Substitutions in a minibinder against ribosomal protein uL18

The binder covered one face of the beta sheet of large ribosomal subunit protein uL18 from Thermus thermophilus. Aromatic, aliphatic and polar side chains lie together on this face, and the helices and loops around it carry several lysines and an arginine.

Target sequence: ARLTAYERRKFRVRNRIKRTGRLRLSVFRSLKHIYAQIIDDEKGVTLVSASSLALKLKGNKTEVARQVGRALAEKALALGIKQVAFDRGPYKYHGRVKALAEGAREGGLEF

Starting binder, 64 residues: SEKEKLEEILSLVKETEELFEDLEDVVKKALAGEDDSKDQLRNILFIILTASGVNPEEIKEILQ

In silico complex, binder last:
Amino acid sequence: ARLTAYERRKFRVRNRIKRTGRLRLSVFRSLKHIYAQIIDDEKGVTLVSASSLALKLKGNKTEVARQVGRALAEKALALGIKQVAFDRGPYKYHGRVKALAEGAREGGLEF
Amino acid sequence: SEKEKLEEILSLVKETEELFEDLEDVVKKALAGEDDSKDQLRNILFIILTASGVNPEEIKEILQ
């Protein structure tokens, strides 16, 4: 089947990350929430998860996204995970997605 | 107070509604064959299982 521009952009980013063999920080954005997880693609498992929903975060969505990134990083470091590849998925690197990445770096993740 | 307890319950109901709205959207994406729906579904199910008291190692096995 023919891929949309959205799908082509998504596949390019994800394929590049999988080739490195690094754990993957994946972001999912809904209307009301932002979710992040660290995935081990070789094993097909989620190692850590954080979200505005689970953390019950309210307020400015950009600041909320930053806090989700920090929380994810704290959980990851507790498991000895420091280096990840940031997978922005189909989203442009700005706004909430950028804020989440900044929060994750502030919390100690390297990417 | 009783009012504070009811407000907490209402907040929980609202958060649960928001969770299931996102889950429904992700399930619809999965039925449509979208690639990243598996990642999104796993994350939401991880949240649900965590809230249900399942420990992280068991969650990984369940969702693998």
């Amino acid at each position: 089947a023919r891929l949309t521009a959205y799908e082509r952009r998504k596949f390019r980013v994800r394929n590049r990350i999988k080739r490195t063999g690094r754990l993957r920080l994946s972001v999912f954005r809904s209307l009301k929430h932002i979710y992040a997880q660290i995935i081990d693609d070789e094993k097909g498992v989620t190692l850590v998860s954080a979200s505005s929903l689970a953390l019950k975060l309210k307020g400015n969505k950009t600041e909320v996204a930053r806090q989700v990134g920090r929380a994810l990083a704290e959980k990851a470091l507790a498991l000895g995970i420091k280096q990840v590849a940031f997978d922005r998925g189909p989203y442009k690197y700005h706004g909430r997605v950028k804020a989440l990445a900044e929060g994750a770096r502030e919390g100690g993740l390297e990417f | 107070s009783e009012k504070e307890k009811l407000e907490e319950i209402l907040s929980l109901v609202k958060e649960t509604e928001e969770l299931f709205e996102d889950l429904e959207d992700v399930v619809k994406k999965a039925l449509a064959g979208e690639d990243d729906s598996k990642d999104q579904l796993r994350n939401i199910l991880f949240i649900i299982l965590t809230a249900s008291g399942v420990n992280p190692e068991e969650i990984k096995e369940i969702l693998q």

All structures and binding effects described here came from computation, and none was measured. Each variant was built on the best design so far, called the baseline, and compared with it.

The first variant combined Asp39 to Ser and Leu49 to Val in the binder's third helix. Asp39 had formed a salt bridge with target Arg24, made a backbone hydrogen bond to Gln37 and touched Ile39, while Leu49 had no lasting contact. The pair was predicted to strongly disfavor complex formation, and no reliable binding position emerged. The lost salt bridge may have contributed, but neither substitution was tested alone.

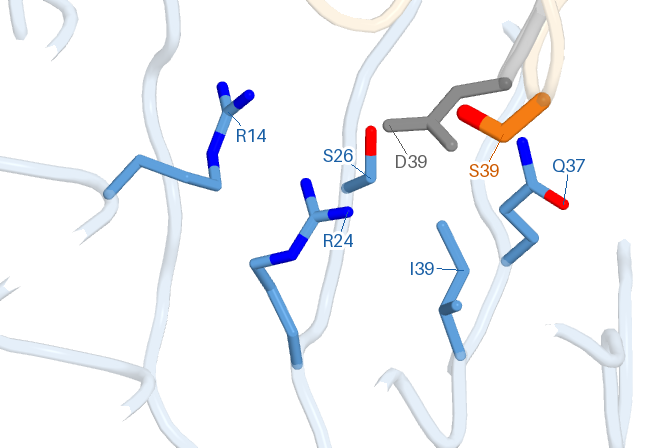
Asp39 to Ser, with the old side chain gray, the new one orange and target residues, including Arg24, Gln37 and Ile39, blue. Here and below, any dashes link polar atoms that lie close in one sampled model; the discussion ignores those that don't recur across predictions.

Next came Asp36 to Lys with Phe46 to Lys. Asp36, in the loop before the third helix, had paired with target Lys10, and Phe46, within that helix, had rested on target Thr46 and Ser49. Together they severely impaired predicted binding, leaving the binder without a dependable placement. A charge in place of the aromatic ring on the sheet is a plausible cause, though it was not isolated.

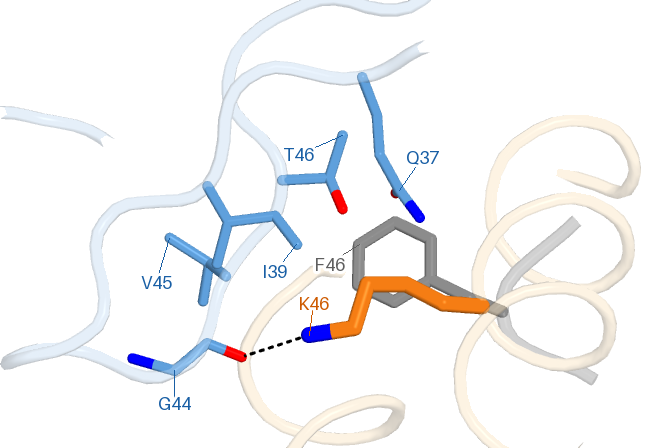
Phe46 to Lys near target Ile39, Val45 and Thr46, with the old binder overlaid on the new pose.

Asn43 to Ser shortened a third-helix residue that lay against target Gln37 and hydrogen bonded to Ser49 and the Ala36 backbone. Predicted affinity stayed about the same, and the baseline was kept. The serine hydrogen bonded to target Gln37, perhaps making up for the bonds it gave up.

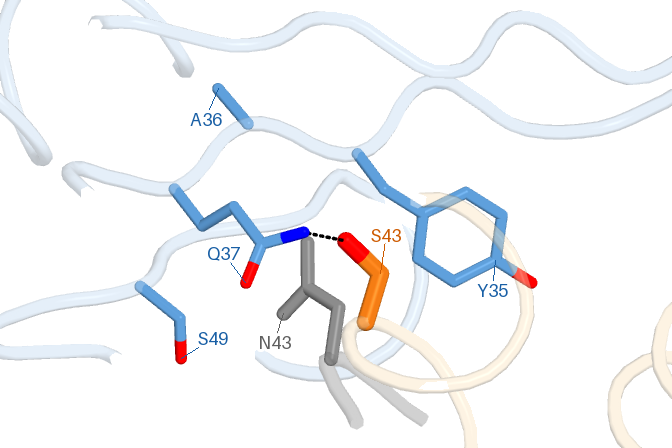
Asn43 to Ser beside target Tyr35, Ala36, Gln37 and Ser49.

Asp39 to Ala removed the carboxylate that paired with target Arg24. With it present, the binder's hold was expected to loosen. Alanine kept the backbone bond to target Gln37, and binder Asp36 took over Arg24, but in this arrangement the exchange apparently did not cover the loss.

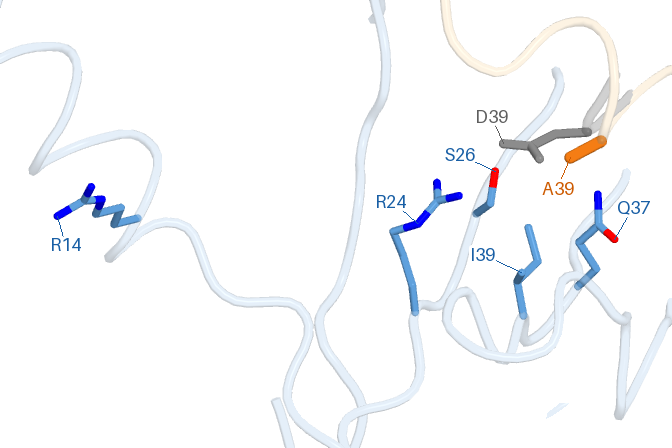
Asp39 to Ala among target Arg24, Ser26, Gln37 and Ile39.

Asp39 to Ala was then combined with Leu19 to Asn, at a second-helix position that had leaned on target Leu53. The modelled grip was probably looser than the baseline's. The binder shifted, bringing Asn19 against target Leu31 and leaving Ala39 without a stable partner. Binder Glu18 also lost its salt bridge to target Lys32, a possible added cost.

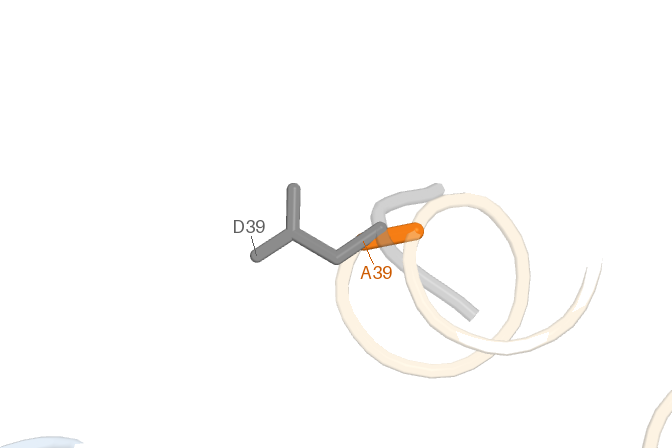
Asp39 to Ala, with the old binder overlaid on the new pose and no target residue near enough to draw.

Glu18 to Gln neutralized a binder loop residue that had paired with target Lys32 and hydrogen bonded to His33. The computed complex was far less stable and had no well-defined arrangement. Since glutamine is nearly the same size, the negative charge was probably what mattered at this basic edge.

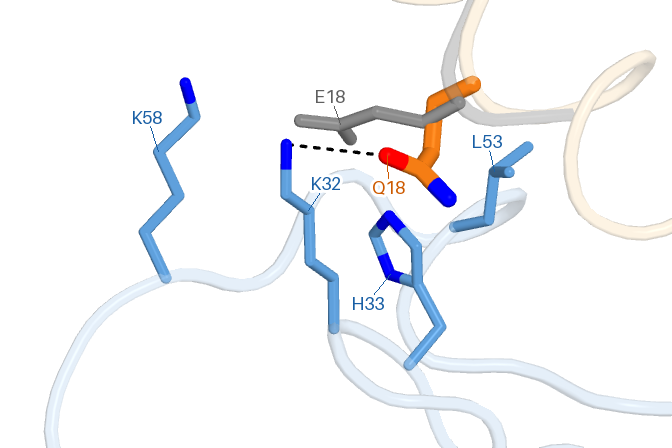
Glu18 to Gln near target Lys32, His33 and Lys58.

Asn43 to Leu, which removed the amide bonded to target Ala36 and Ser49, came with Lys60 to Met, at a fourth-helix position touching target Leu47. In the prediction, the pair disfavored complex formation. Leu43 lay against target Tyr35 and Gln37, and Met60 against target Gly44 and Val45. The new packing may not have repaid the lost hydrogen bonds, although either substitution could be responsible.

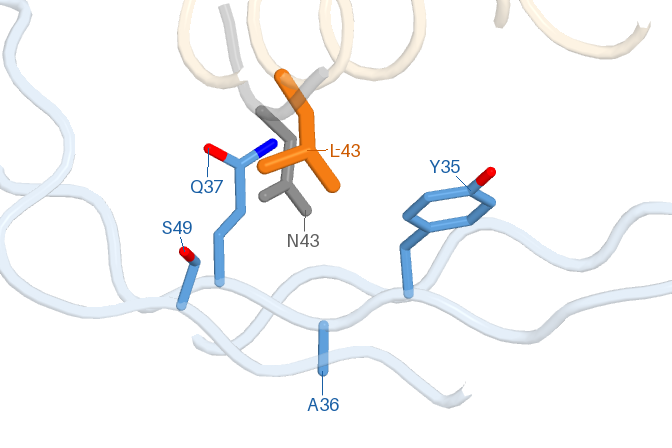
Asn43 to Leu beside target Tyr35, Ala36, Gln37 and Ser49.

Asp35 to Phe put a ring at a binder loop position that had touched target Phe11. Introduced into this baseline, it impaired predicted binding. The ring found target Phe28, but the binder moved and its Glu18 let go of target Lys32. Here, reaching the aromatic partner seems to have cost more than it returned.

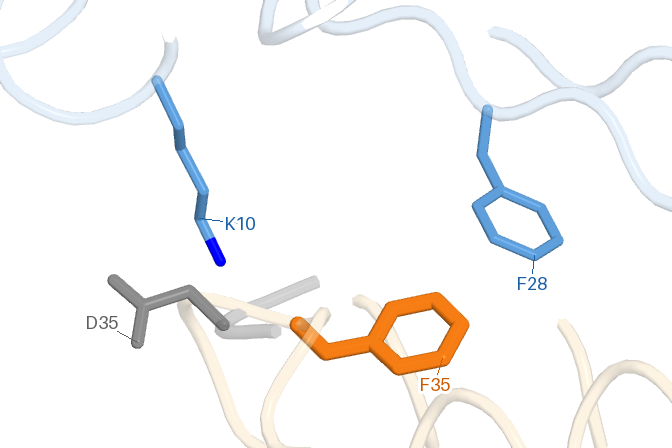
Asp35 to Phe with target Lys10 and Phe28, the old binder superimposed on the new pose.

Glu15 to Tyr replaced a binder loop residue that had formed a salt bridge with target Lys56. Predicted affinity improved slightly, and this variant became the baseline. The tyrosine lay across target Leu53 and Lys56, so broader packing may have just outweighed the lost charge pair.

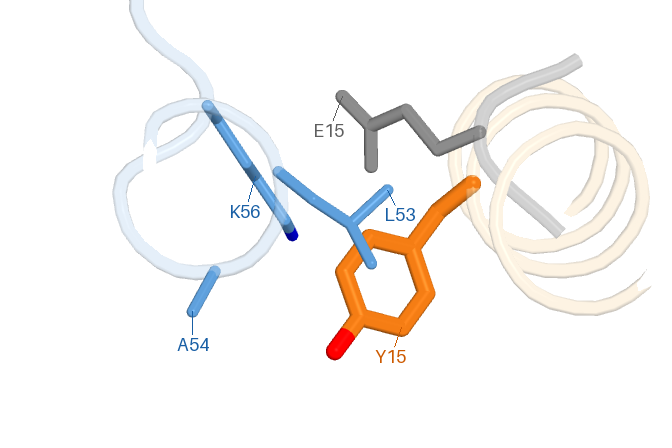
Glu15 to Tyr beside target Leu53, Ala54 and Lys56.

On that background, Asp35 to Phe and Asp39 to Ala were made together. Asp35 had been contacting target Lys10 and Phe11, and Asp39 target Arg24, Gln37 and Ile39. The hold was predicted to tighten, and both were carried forward. In a shifted pose, Phe35 met target Phe28 and made a backbone hydrogen bond to Lys10, while Ala39 nestled against target Ile39 and Val45 with a backbone bond to Thr46. Each substitution had been unfavorable alone in the starting binder. Possibly the small alanine suited the position that the ring encouraged, though Tyr15 was now present too.

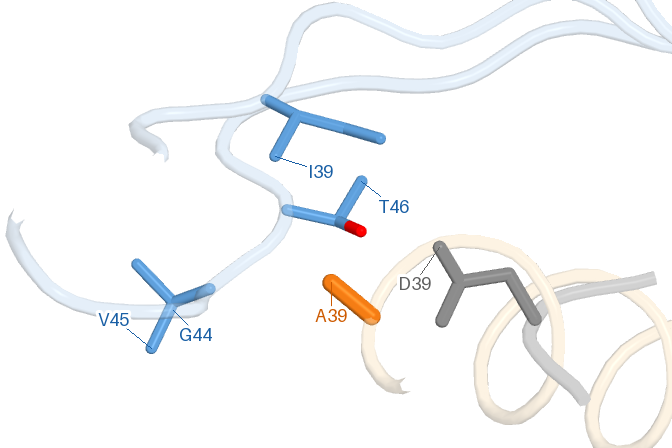
Asp39 to Ala by target Ile39, Gly44, Val45 and Thr46, the old binder superimposed on the new pose.

Arg42 to His changed a third-helix residue that hydrogen bonded to the backbone of target Gly44. The modelled grip became much looser. Histidine found no lasting partner, presumably because it could not match arginine's reach.

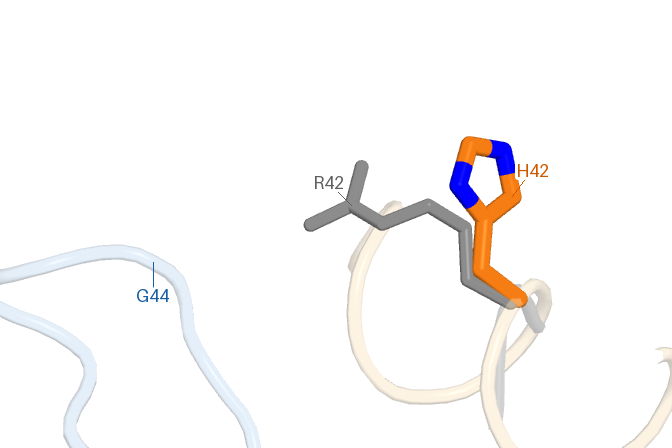
Arg42 to His with target Gly44.

The next variant joined Tyr15 to Glu with Asp25 to Tyr. Tyr15 by now only grazed target Leu53, while Asp25, in the second helix, touched target Leu31 and bonded to its backbone. The computed complex was about equally stable, so neither was kept. Glu15 paired with target Lys58, and Tyr25 covered target Phe28, Ser30 and Leu31. Binder Glu21 and Asp22 lost contacts, so gains and losses may have cancelled.

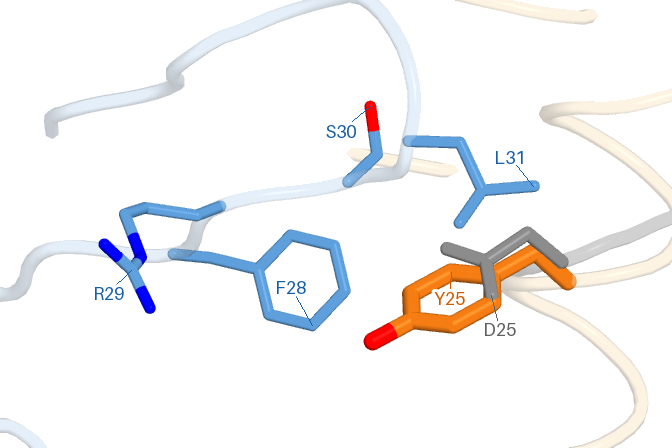
Asp25 to Tyr beside target Phe28, Arg29, Ser30 and Leu31.

Arg42 to Asn put a short amide in place of the side chain that reached target Gly44. This was predicted to strongly disfavor complex formation. Asparagine made no persistent contact, and the binder adopted a different pose. As with histidine, the result suggests a need for arginine's length or charge.

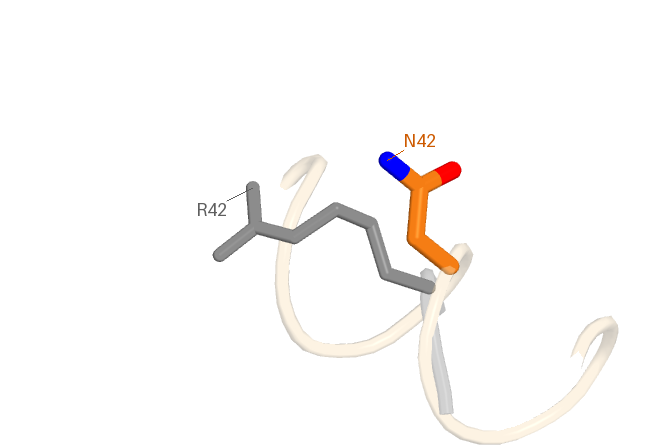
Arg42 to Asn, with the old binder overlaid on the new pose and no target residue within drawing range.

Asp25 to Tyr was then made alone, again removing the carboxylate that bonded to the backbone of target Leu31. It improved predicted binding and entered the baseline. The ring settled on target Phe28 and Ser30, probably burying more of the exposed aromatic surface. Binder Tyr15 also regained target Leu53 and Lys56, which may explain why the version with Glu15 had shown no gain.

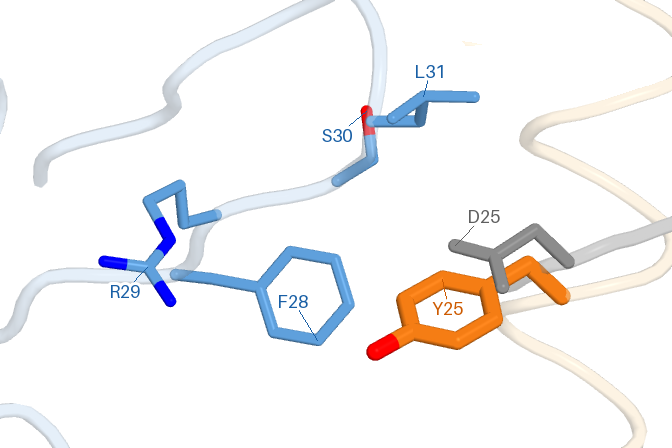
Asp25 to Tyr with target Phe28, Arg29, Ser30 and Leu31.

Leu19 to Asn, this time alone, made the binder residue against target Leu53 polar. Predicted affinity improved, and the substitution was kept. Asn19 still touched Leu53, so its own contacts do not explain the gain. Elsewhere, binder Ile47 reached target Leu53 as Tyr15 withdrew, and binder Glu18 and Asp36 gained backbone hydrogen bonds to target Lys32 and Arg14, respectively. The benefit may depend on this background, given the earlier result alongside Ala39.

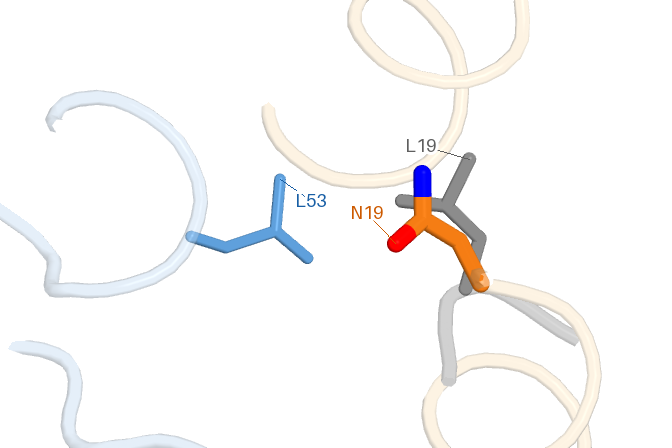
Leu19 to Asn beside target Leu53.

Asp36 to Lys reversed the charge of a loop residue that now contacted target Arg14, Arg24 and Ser26 but also sat near the like-charged Asp87. The hold was expected to stay about the same, and aspartate was retained. Lysine had no steady partner. Relief of the repulsion, together with a new salt bridge from binder Glu18 to target Lys58, may have offset the losses.

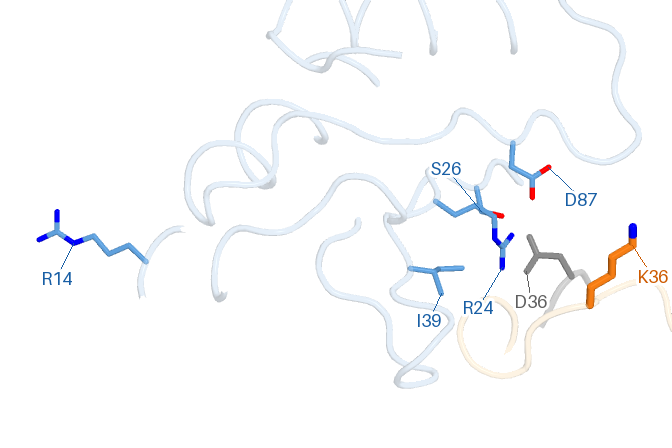
Asp36 to Lys among target Arg14, Arg24, Ser26 and Asp87.

Asn43 to Ser was repeated in this baseline, where the asparagine hydrogen bonded to target Gln37 and Ser49 and touched Thr46. The binder was predicted to grip more loosely. Serine still lay against target Gln37 and Thr46 but made neither hydrogen bond. In the starting pose it had formed one, which probably accounts for the different outcomes.

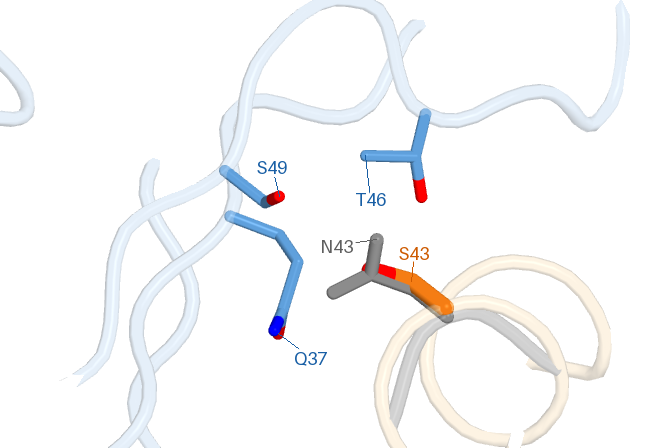
Asn43 to Ser beside target Gln37, Thr46 and Ser49.

Glu21 to Ile altered a second-helix residue that only brushed target Leu31 and Lys32. The computed complex was far less stable. Isoleucine packed against both, but binder Glu18, Asn19 and Phe35 lost their respective contacts with target Lys32, Leu53 and Phe28. Closer packing at this edge may have drawn the binder away from more useful contacts.

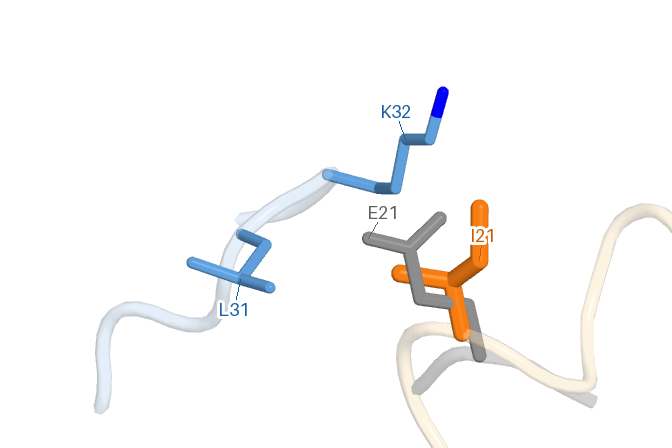
Glu21 to Ile next to target Leu31 and Lys32.

Glu34 to Gly removed a binder loop side chain in glancing contact with target Tyr6 and Lys10. Predicted complex formation was essentially unaffected, and the baseline stood. Glycine made no lasting contact, and although binder Glu18 and Asp36 lost some of theirs, this peripheral side chain seems to have contributed little.

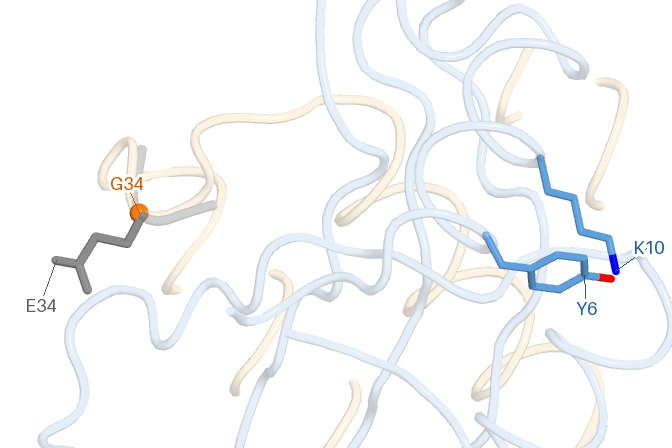
Glu34 to Gly near target Tyr6 and Lys10.

The best design overall carried Glu15 to Tyr, Leu19 to Asn, Asp25 to Tyr, Asp35 to Phe and Asp39 to Ala. It was predicted to bind far better than the starting binder, with a confidently modelled interface.

Final binder: SEKEKLEEILSLVKYTEENFEDLEYVVKKALAGEFDSKAQLRNILFIILTASGVNPEEIKEILQ

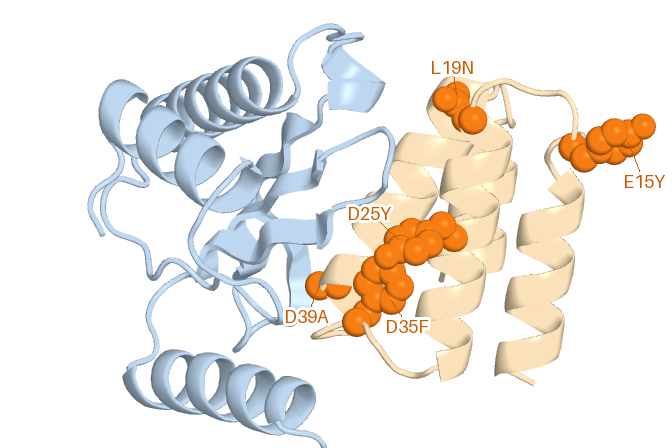
The whole final complex, with the target pale blue, the binder pale orange and the side chains that differ from the start as orange spheres.

For this target, the predictions favor nonpolar cover over the exposed hydrophobic residues. Binder Tyr25, Val26 and Phe35 gathered around target Phe28, binder isoleucines 44, 47 and 48 covered target Tyr35, and binder Ala39 fitted against target Ile39 and Val45. The ring at binder position 35 and the small residue at 39 helped only when introduced together. Near target Leu53, the predictions favor asparagine at binder position 19 in the later pose and, more modestly, tyrosine at 15.

They also favor polar side chains of suitable length and charge on the binder: arginine at 42 to reach the backbone of target Gly44, asparagine at 43 to bond with target Gln37 and Ser49, and, as tested in the starting pose, glutamate at 18 beside target Lys32. Binder Asp22 and Gln40 supplied further hydrogen bonds but were never varied, while positions 34 and 36 tolerated glycine and lysine, respectively. The predictions argue against shortening binder residue 42 or, in the final pose, 43, against neutralizing 18, and against replacing the glutamate at 21 with isoleucine, however lightly it appears to touch the target.